Target, tRNA uridine(34) hydroxylase from Alicyclobacillaceae: MPMSYEVMLFYKFTPIEDPDELARSQRAMCEELGLLGRILVAEEGLNGTLSGEASACQAYRDRMRQDPRFADMVFKVDPAEGHVFPRLSVKRKLEIVHFGAEGAPKPWEKTGRRLSPREWYEMLGRDDVVVIDGRNDYEYEIGHFEGAVRPDVSTFREFPSWVERHKDEWRGKKVLTYCTGGIRCEKLSGYLMEQGIDEVYQLDGGIITYGKDPEVRGRKFLGKCYVFDDRVAVRINQTEEDTVIAHCSICGAPCDRYINCGYLDCHRRFLCCEACEREMHGFCSRSCEAEAVKRDRVDARVKPLLATAFGGAG

Starting design, a 66-residue minibinder: MTLEEIVDEFFDETGNYSFKMALDYLDYFYEQGVTTVEELISFDFSRIQNPELKRAQALAREKARR

Co-folded model of the target and the binder:
């Protein structure tokens, strides 16, 4: 029987009485089943992404469905060629996604109204609607919904202050928010409501669920969705050819490939096509290359590219 | 707590955990001779421009105070 693998993304906000015990049992179960990935457990719930053989993933889902706390848990499952994680990490945390806003409502107490993929599709583009991307800036860069507001945040915990600066711009609008699998928006949409926004909605199941919907088929999503496993970016809009909306920082060509600058003191993540990686020797600028060489601060990863550039001198 | 655990904690804290990003940052530290949390805490960040790397040191210092 051919080996087939899956990757699955899942979460649920629900009171967990003993998160340390749950973390231990989750680790034991994943070890028994040969699953790799990460799971965060907190008093507020469970957040997980796992890969493994399809039968092991199914067994995990079956066991989770036997727990009354997780019986209705939704698993977003994709086929995979093998494991997309190098190890298993199961940890007890204070939050299963770190938002940090003190006094923010628990998602089971207050969160934005969930919209199905079809409802979401029909709301996009309306004049009385604002769509907020609840992800980080670099995720937005390579793919987002048409007309979505670009977040000026590097981490999810920066959203409260960003909302404070911008909420008056959204007065009188229906505010729609989305993230990859939905978990970030459960907290963000609740926070938006606490900040006095009257009509707040969230995309049920996030971009991933939206792209899998057989009627919507990912329409109005531009580019690719960044994911936090080895696939890096996944196709969403099934009605168009594979599209690339981001651009190489060097040459401006279509590019959704991120690399880190080869100057160790810089190390910034930037969009760079393969041709420009070769041309720039893995650096984000000629200045970074010059400084890295001068200071002997060249990342080992890019030394072969530099060796090619200087080896011709011999 | 190991350097690997601190890097994982940093990315877990941001809500954007990626094993690829975590491995890239571990390789970054290993290349510079940083293999322990103590070495990370004492690492000279005065020339480092990447804010994510600076936050990793801040987290390590916070955890060390426990």
């Amino acid at each position: 029987m051919p080996m087939s693998y899956e990757v699955m993304l899942f979460y649920k906000f629900t009171p967990i009485e003993d998160p340390d015990e749950l973390a231990r049992s989750q680790r034991a179960m994943c070890e028994e089943l040969g699953l790799l990935g990460r799971i965060l457990v907190a008093e507020e719930g469970l957040n997980g992404t796992l890969s493994g053989e399809a039968s092991a993933c199914q067994a995990y889902r079956d066991r989770m469905r036997q727990d009354p706390r997780f019986a209705d848990m939704v698993f977003k499952v994709d086929p995979a060629e093998g494991h997309v994680f190098p190890r298993l990490s199961v940890k007890r945390k204070l939050e299963i996604v770190h938002f940090g806003a003190e006094g923010a409502p628990k998602p089971w107490e207050k969160t934005g109204r969930r919209l199905s993929p079809r409802e979401w599709y029909e709301m996009l583009g309306r004049d009385d609607v604002v769509v907020i991307d609840g992800r980080n800036d670099y995720e937005y860069e390579i793919g987002h919904f048409e007309g979505a507001v670009r977040p000026d945040v590097s981490t999810f915990r920066e959203f409260p202050s960003w909302v404070e600066r911008h909420k008056d711009e959204w007065r009188g609008k229906k505010v729609l928010t989305y993230c990859t699998g939905g978990i970030r928006c459960e907290k963000l949409s609740g926070y938006l409501m606490e900040q006095g926004i009257d009509e707040v909605y969230q995309l049920d199941g996030g971009i991933i669920t939206y792209g899998k919907d057989p009627e919507v088929r990912g329409r109005k999503f531009l580019g690719k969705c960044y994911v936090f496993d080895d696939r890096v970016a996944v196709r969403i809009n099934q009605t168009e050819e594979d599209t690339v909306i981001a651009h190489c920082s060097i040459c401006g060509a279509p590019c959704d490939r991120y690399i880190n600058c080869g100057y160790l003191d810089c190390h910034r993540r930037f969009l760079c096509c393969e041709a420009c990686e070769r041309e720039m020797h893995g650096f984000c600028s000629r200045s970074c290359e010059a400084e890295a060489v001068k200071r002997d601060r060249v990342d080992a990863r890019v030394k072969p590219l530099l060796a090619t550039a200087f080896g011709g001198a011999g | 707590m190991t350097l690997e655990e601190i890097v994982d904690e940093f990315f877990d804290e941001t809500g954007n955990y990626s094993f690829k990003m975590a491995l890239d940052y571990l390789d970054y530290f290993y290349e510079q001779g940083v293999t322990t949390v103590e070495e990370l805490i004492s690492f000279d960040f005065s020339r480092i421009q990447n804010p994510e790397l600076k936050r990793a040191q801040a987290l390590a210092r916070e955890k060390a105070r426990r």

Nothing was measured in a lab; all structures and outcomes were predicted by computer.

Candidate 1 combined M21F, Q32N and N50D, and came out behind the starting design in the prediction. In binder helix 2, Phe21 lay against the same target residues as the methionine had: Tyr138, Tyr226 and Arg269. The shorter Asn32 kept a hydrogen bond to target Arg297 but no longer reached Leu264, while Asp50, in a loop, still bonded to target His267. Farther away, binder Thr14 lost its contacts with target Thr155 and Phe156. No single substitution could be blamed, and the starting design remained the current lead.

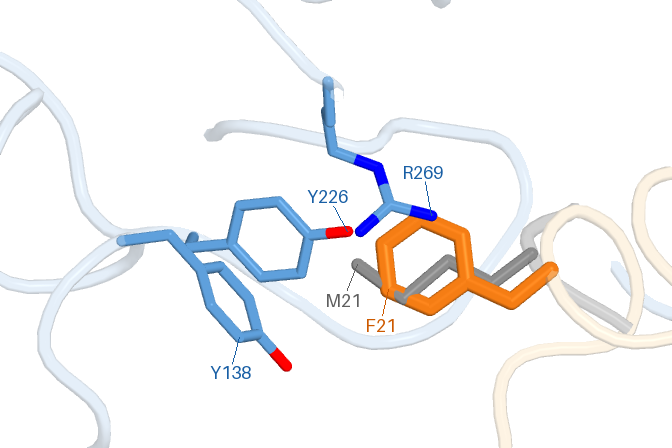
M21F beside target Tyr138, Tyr226 and Arg269, with the old side chain in gray, the new one in orange and target residues in blue. Throughout, dashed lines are the polar contacts of just the one model drawn; some don't hold up in repeat predictions, and the text doesn't count them.

Candidate 2 carried R47G alone. The modelled interaction became far weaker, and the binder could no longer be placed reliably on the target. Its loop residue Arg47 had sat near target Arg295, a pairing of like charges, so the contacts did not explain the loss. The arginine may have helped shape the loop, whose next residues met target Asp265, Cys266 and His267.

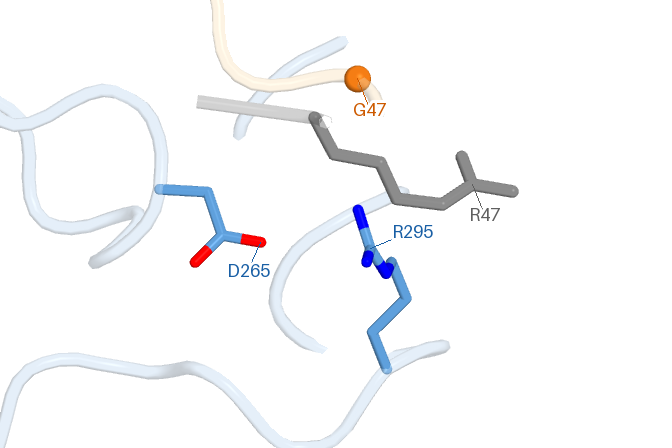
R47G with target Asp265 and Arg295.

Candidate 3, with N16H, Y25N and F43Q, fell far behind the current lead in the prediction. Binder Asn16, in a loop, had rested against target Phe228, and Tyr25 in helix 2 against target His267, while the loop residue Phe43 only grazed target Arg297. No dependable complex emerged to show new contacts. Replacing two aromatic rings with polar amides may have cost packing within the binder as well as at the interface.

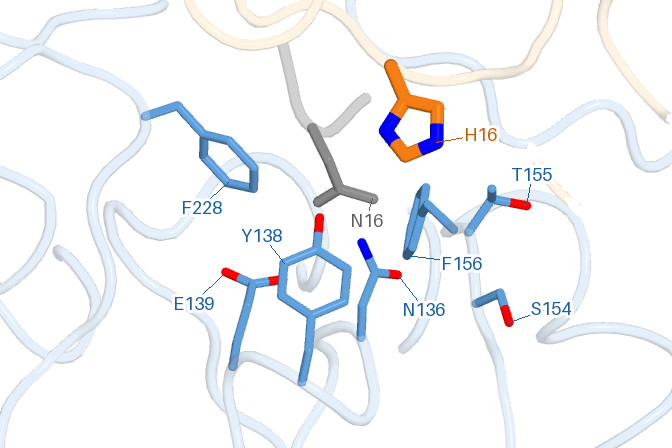
N16H among target Tyr138, Thr155, Phe156 and Phe228.

Candidate 4 put M21Y and Y25I into helix 2, and the modelled interaction got weaker. Tyr21 gave up the methionine's packing against target Tyr138 and Tyr226 and merely brushed Asn260 and Arg269. Ile25 made no lasting contact where the tyrosine had met target His267. Binder Asn16 and Phe19 gained hydrogen bonds, but these apparently did not make up for the lost packing, and the pair was dropped.

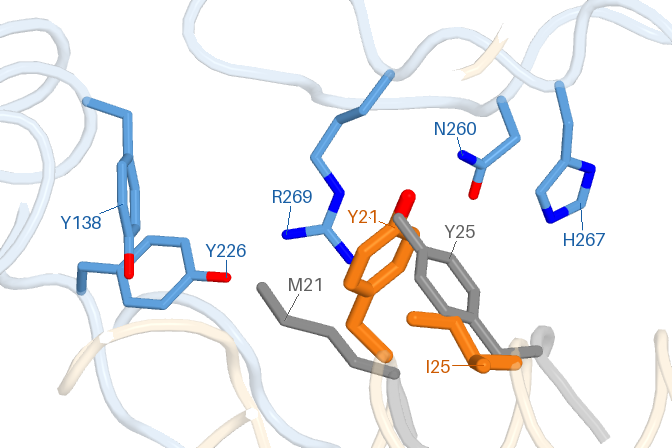
M21Y and Y25I with target Tyr138, Tyr226, Asn260, His267 and Arg269.

Candidate 5 brought together D8E, F19M and M21F. It came out far ahead in the prediction and became the current lead. In helix 1, Glu8 kept the aspartate's salt bridge to target Arg87 and added one to Lys91, plausibly through its longer reach. At the start of helix 2, Met19 stayed against target Phe85 and Pro86, traded Gly37 and Arg87 for Asp230, and formed a main-chain hydrogen bond with Phe228. Phe21 kept its predecessor's partners, including two target tyrosines suited to a nonpolar ring. Binder Ser18 also gained a hydrogen bond to target Tyr226, and binder Asp24 engaged target His267 and Arg301. The credit belonged to the set, especially as M21F had also appeared in candidate 1.

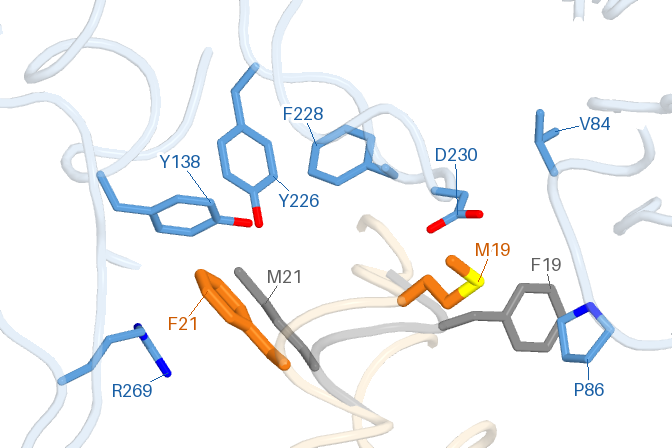
F19M and M21F with target Pro86, Tyr138, Tyr226, Phe228, Asp230 and Arg269.

Candidate 6 applied E9D, Y17F and M19F to the new lead and weakened the modelled interaction. Asp9 in helix 1 preserved the salt bridges to target Lys91 and Lys93. The loop residue Phe17 stayed on target Arg38 but exchanged Phe85 for Leu40 and Thr49. Phe19 spread over more of the target yet lost the main-chain bond to Phe228, and binder Ser18 lost its bond to target Tyr226. Those hydrogen bonds may have mattered more than the added packing, though which substitution displaced them was unclear.

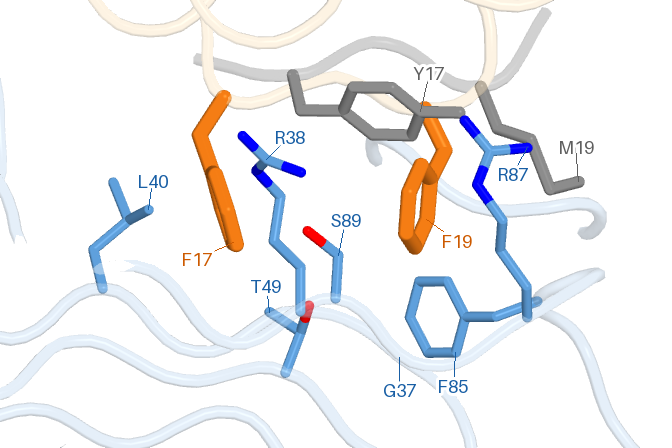
M19F and Y17F with target Arg38, Leu40, Thr49, Phe85 and Arg87.

Candidate 7 paired E4G with Y28I and finished far behind in the prediction, without a credible bound arrangement. Glu4 in helix 1 had formed a salt bridge with target Arg87. Tyr28 in helix 2 had lain against target Leu264 and His267 and hydrogen-bonded to the Leu264 backbone. Glycine has no charge, and isoleucine has neither a ring nor a hydroxyl, so either substitution could have done the damage.

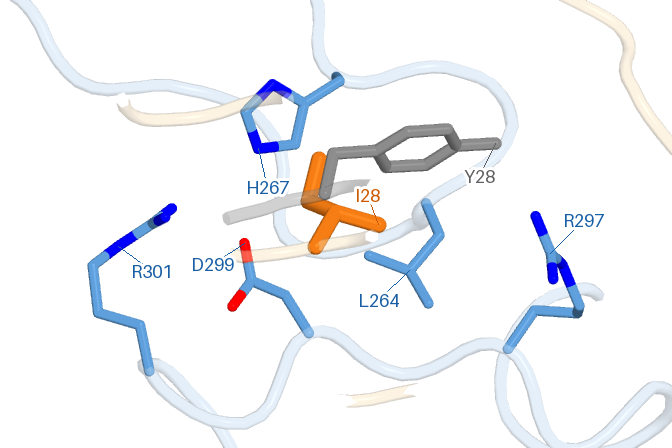
Y28I near target Leu264, His267 and Arg297.

With E13W and R47I, candidate 8 gave a much weaker modelled interaction, and the binder's position became uncertain. Glu13 in helix 1 had made a backbone hydrogen bond with target His98, where a bulky indole may have fitted poorly. However, binder Arg47 was also removed, as in candidate 2, and its loss might have been enough.

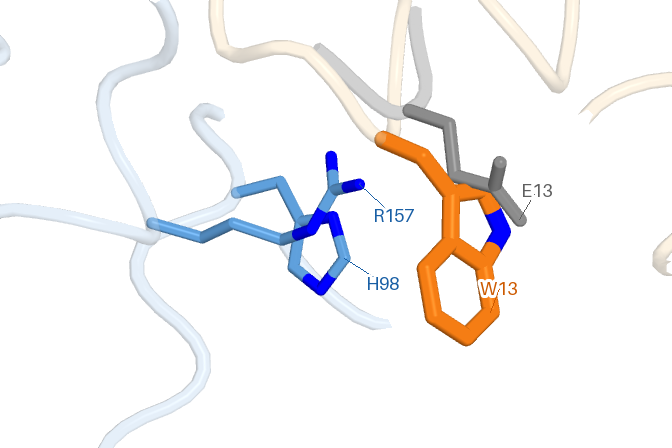
E13W with target His98 and Arg157.

Candidate 9 joined D12Q to Y28I. The prediction put it far behind the current lead and offered no trustworthy complex. Asp12 in helix 1 had formed salt bridges with target Arg38, Lys91 and Lys93, a basic cluster whose charge a neutral glutamine cannot balance. That was a plausible cost, but it could not be separated from the loss of binder Tyr28.

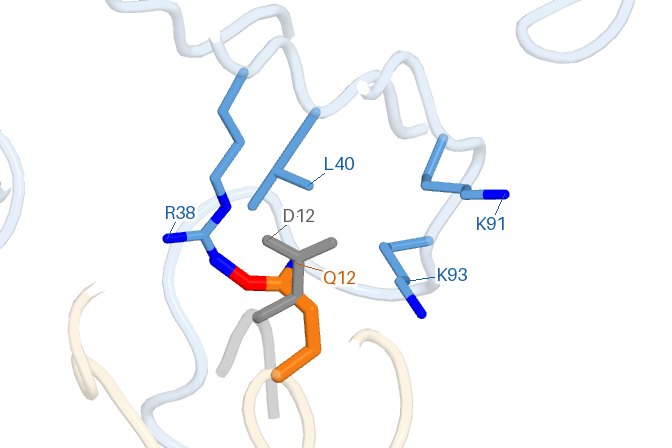
D12Q with target Arg38, Leu40, Lys91 and Lys93.

Candidate 10 made only Y28V, and the modelled interaction was again far weaker, with no settled placement. This isolated binder position 28. A short, branched valine presumably could neither span target Leu264 and His267 nor replace the tyrosine's hydrogen bond, and it is also less suited to a helix. The same reasoning fitted the isoleucine in candidates 7 and 9.

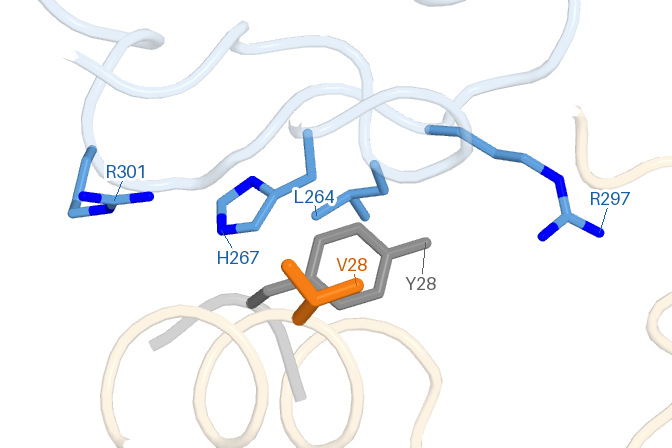
Y28V with target Leu264, His267, Arg297 and Arg301.

Candidate 11, K20R, came out about level with the current lead in the prediction and was not carried forward. Lys20 in helix 2 had touched target Val232 and Tyr258 and bonded to the Tyr258 backbone. Arginine kept the Val232 contact but left Tyr258 for a salt bridge with target Asp230. One polar interaction seemed to have replaced another of similar worth.

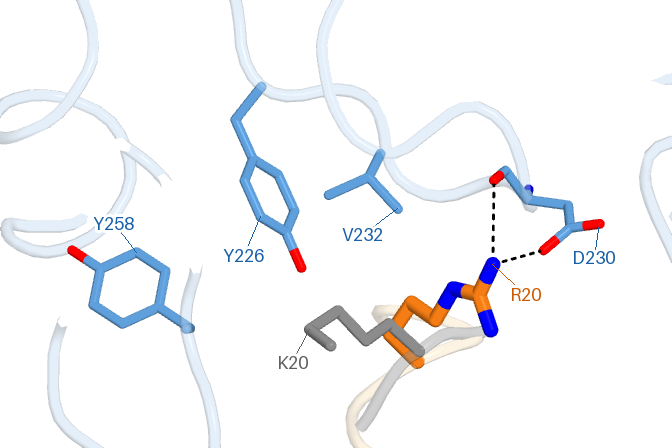
K20R with target Tyr226, Asp230, Val232 and Tyr258.

Candidate 12 altered helix 2 with D27N, Y28A and E31H, and dropped far behind in the prediction. Binder Asp27 had paired with target Arg301, and binder Glu31 had contacted target Leu264 and Ala300. The new complex was too uncertain to read. Given candidate 10, removing the Tyr28 ring could have accounted for the result, so little was learned about the other two positions.

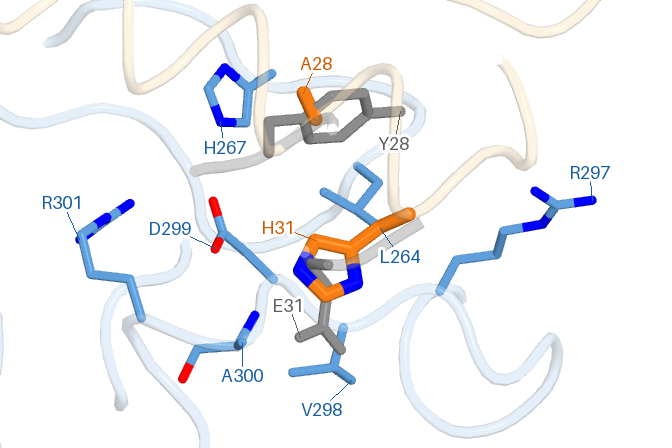
E31H and Y28A with target Leu264, His267, Asp299, Ala300 and Arg301.

In candidate 13, Y17F and D24N made the modelled interaction much weaker. Phe17 retained target Arg38 but lost Phe85. Asp24 in helix 2 had touched target Asn260, hydrogen-bonded to His267 and paired with Arg301, whereas asparagine only skimmed Asn260. Binder Phe21 also slipped off target Tyr138. Because Y17F had accompanied a smaller setback in candidate 6, suspicion fell on D24N, although neither was tested alone.

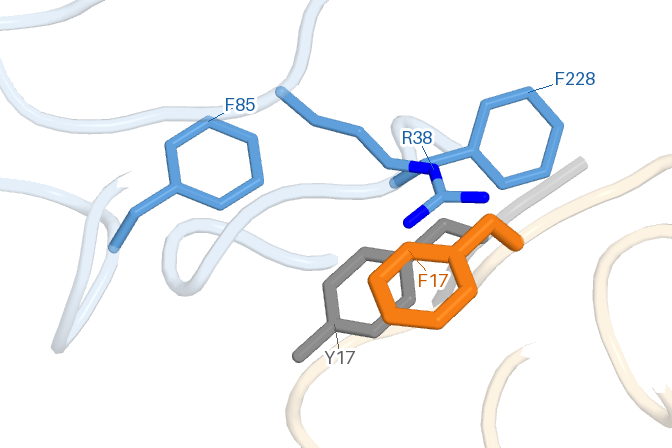
Y17F with target Arg38, Phe85 and Phe228.

Candidate 14 combined M19F with A56I, came out ahead in the prediction and became the current lead. The restored Phe19 lay against target Phe85 and Pro86 and, unlike in candidate 6, kept the main-chain bond to Phe228. Position 56 in helix 4 had no persistent target contact before or after, so any benefit from isoleucine was probably indirect, perhaps through packing within the binder. Binder Glu13 and Tyr25 gained contacts with target Arg157 and His267, respectively. Neither substitution could be credited separately.

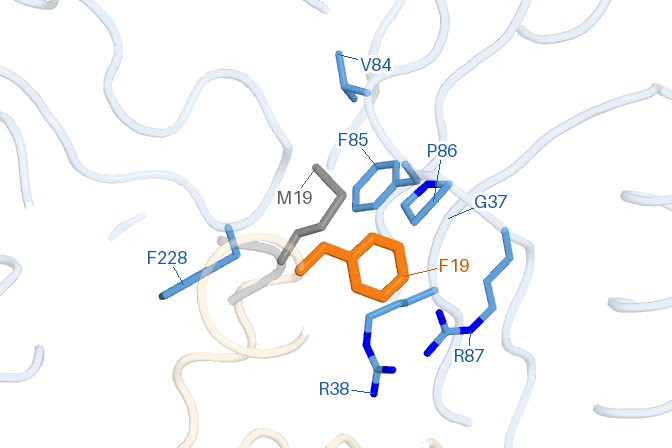
M19F with target Phe85, Pro86, Arg87 and Phe228.

Candidate 15 carried E31Q alone. The modelled interaction got stronger, making this the current lead. Glu31 in helix 2 had placed its negative charge beside target Asp299. Glutamine, similar in size but neutral, hydrogen-bonded to that aspartate and kept the bond to the backbone of target Ala300. Turning a repulsion into a hydrogen bond was the likely reason for the gain, which came even though binder Asp24 lost its salt bridge to target Arg301.

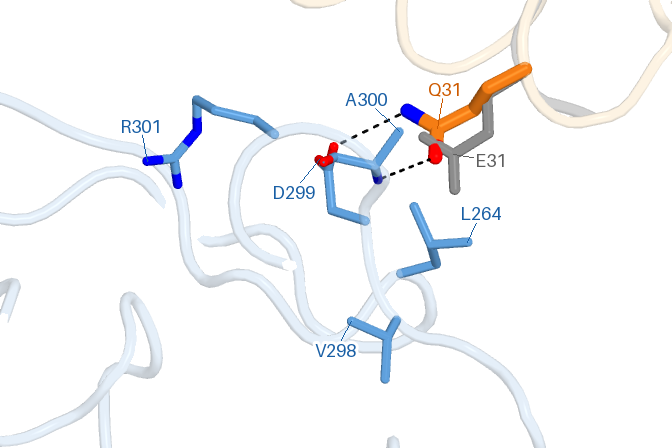
E31Q with target Leu264, Asp299, Ala300 and Arg301.

Candidate 16 introduced D12W and N50Y and landed far behind in the prediction. Trp12 exchanged the salt bridges to target Arg38, Lys91 and Lys93 for packing against Leu40 and the stretch from Glu95 to His98. Tyr50 lay against target His267 and Arg268 but lacked the asparagine's bond to the His267 backbone. Binder Glu8 and Glu9 also let go of target Lys91. Added aromatic surface appeared to be a poor replacement for these polar contacts.

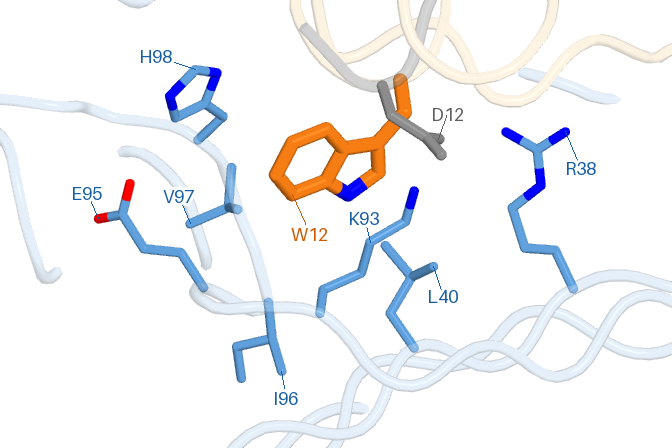
D12W with target Arg38, Leu40, Lys93, Val97 and His98.

Candidate 17 contained D12G, Q49N and L53M, and its modelled interaction was far weaker. Gly12 had only a glancing contact with target His98. The loop residue Asn49 kept its main-chain bond to target Asp265 but lost packing there and on Cys266, while Met53 in helix 4 still met target His267. As in candidate 16, binder Thr14 lost its main-chain bond to target Phe156. The missing Asp12 charge was the likeliest cause, though that residue was never changed alone.

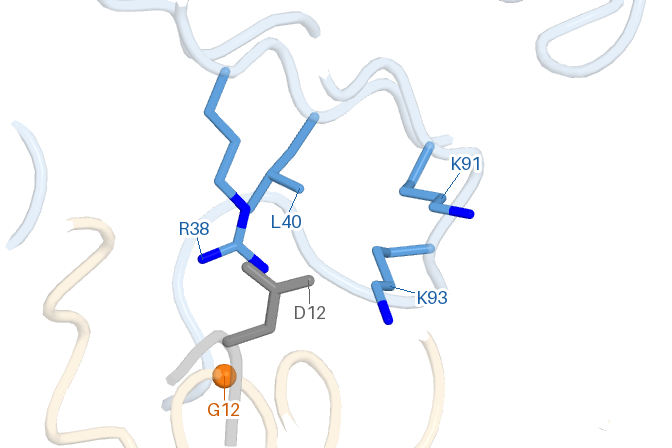
D12G with target Arg38, Leu40, Lys91 and Lys93.

The best design overall was candidate 15, which had a confidently predicted interface and came out far ahead of the start. It carried D8E, M21F, E31Q and A56I, with position 19 back at phenylalanine.

Final sequence: MTLEEIVEEFFDETGNYSFKFALDYLDYFYQQGVTTVEELISFDFSRIQNPELKRIQALAREKARR

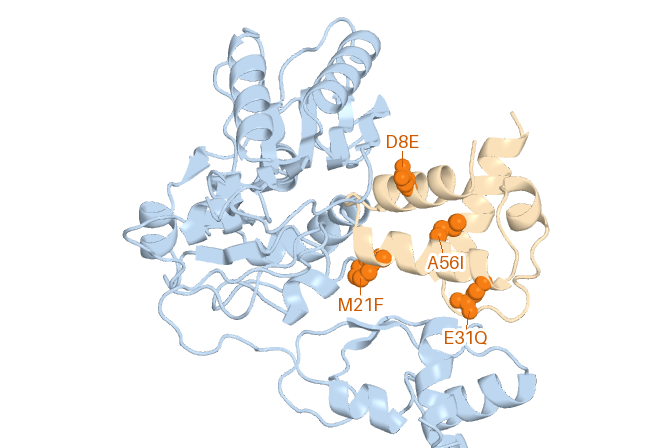
The final complex, with the target in pale blue, the binder in pale orange and the side chains that differ from the start as orange spheres.

The predictions favored an acidic face on binder helix 1, with Glu8, Glu9 and Asp12 meeting the target's basic patch of Arg38, Arg87, Lys91 and Lys93. On helix 2, the clearest preferences were tyrosine at 28, against target Leu264 and His267, and a neutral amide at 31, beside target Asp299. Arginine at binder position 47 was also preferred, for reasons the contacts left open. Evidence from combined substitutions pointed to a nonpolar residue at 19 with its main chain bonded to target Phe228, phenylalanine at 21 against target Tyr138 and Tyr226, aspartate at 24, and tyrosines at 17 and 25. Position 20 accepted lysine or arginine. The changes to avoid, by these predictions, were small or branched aliphatic residues at 28, glycine at 47, a negative charge at 31 and, less directly shown, loss of the charge at 12 or 24.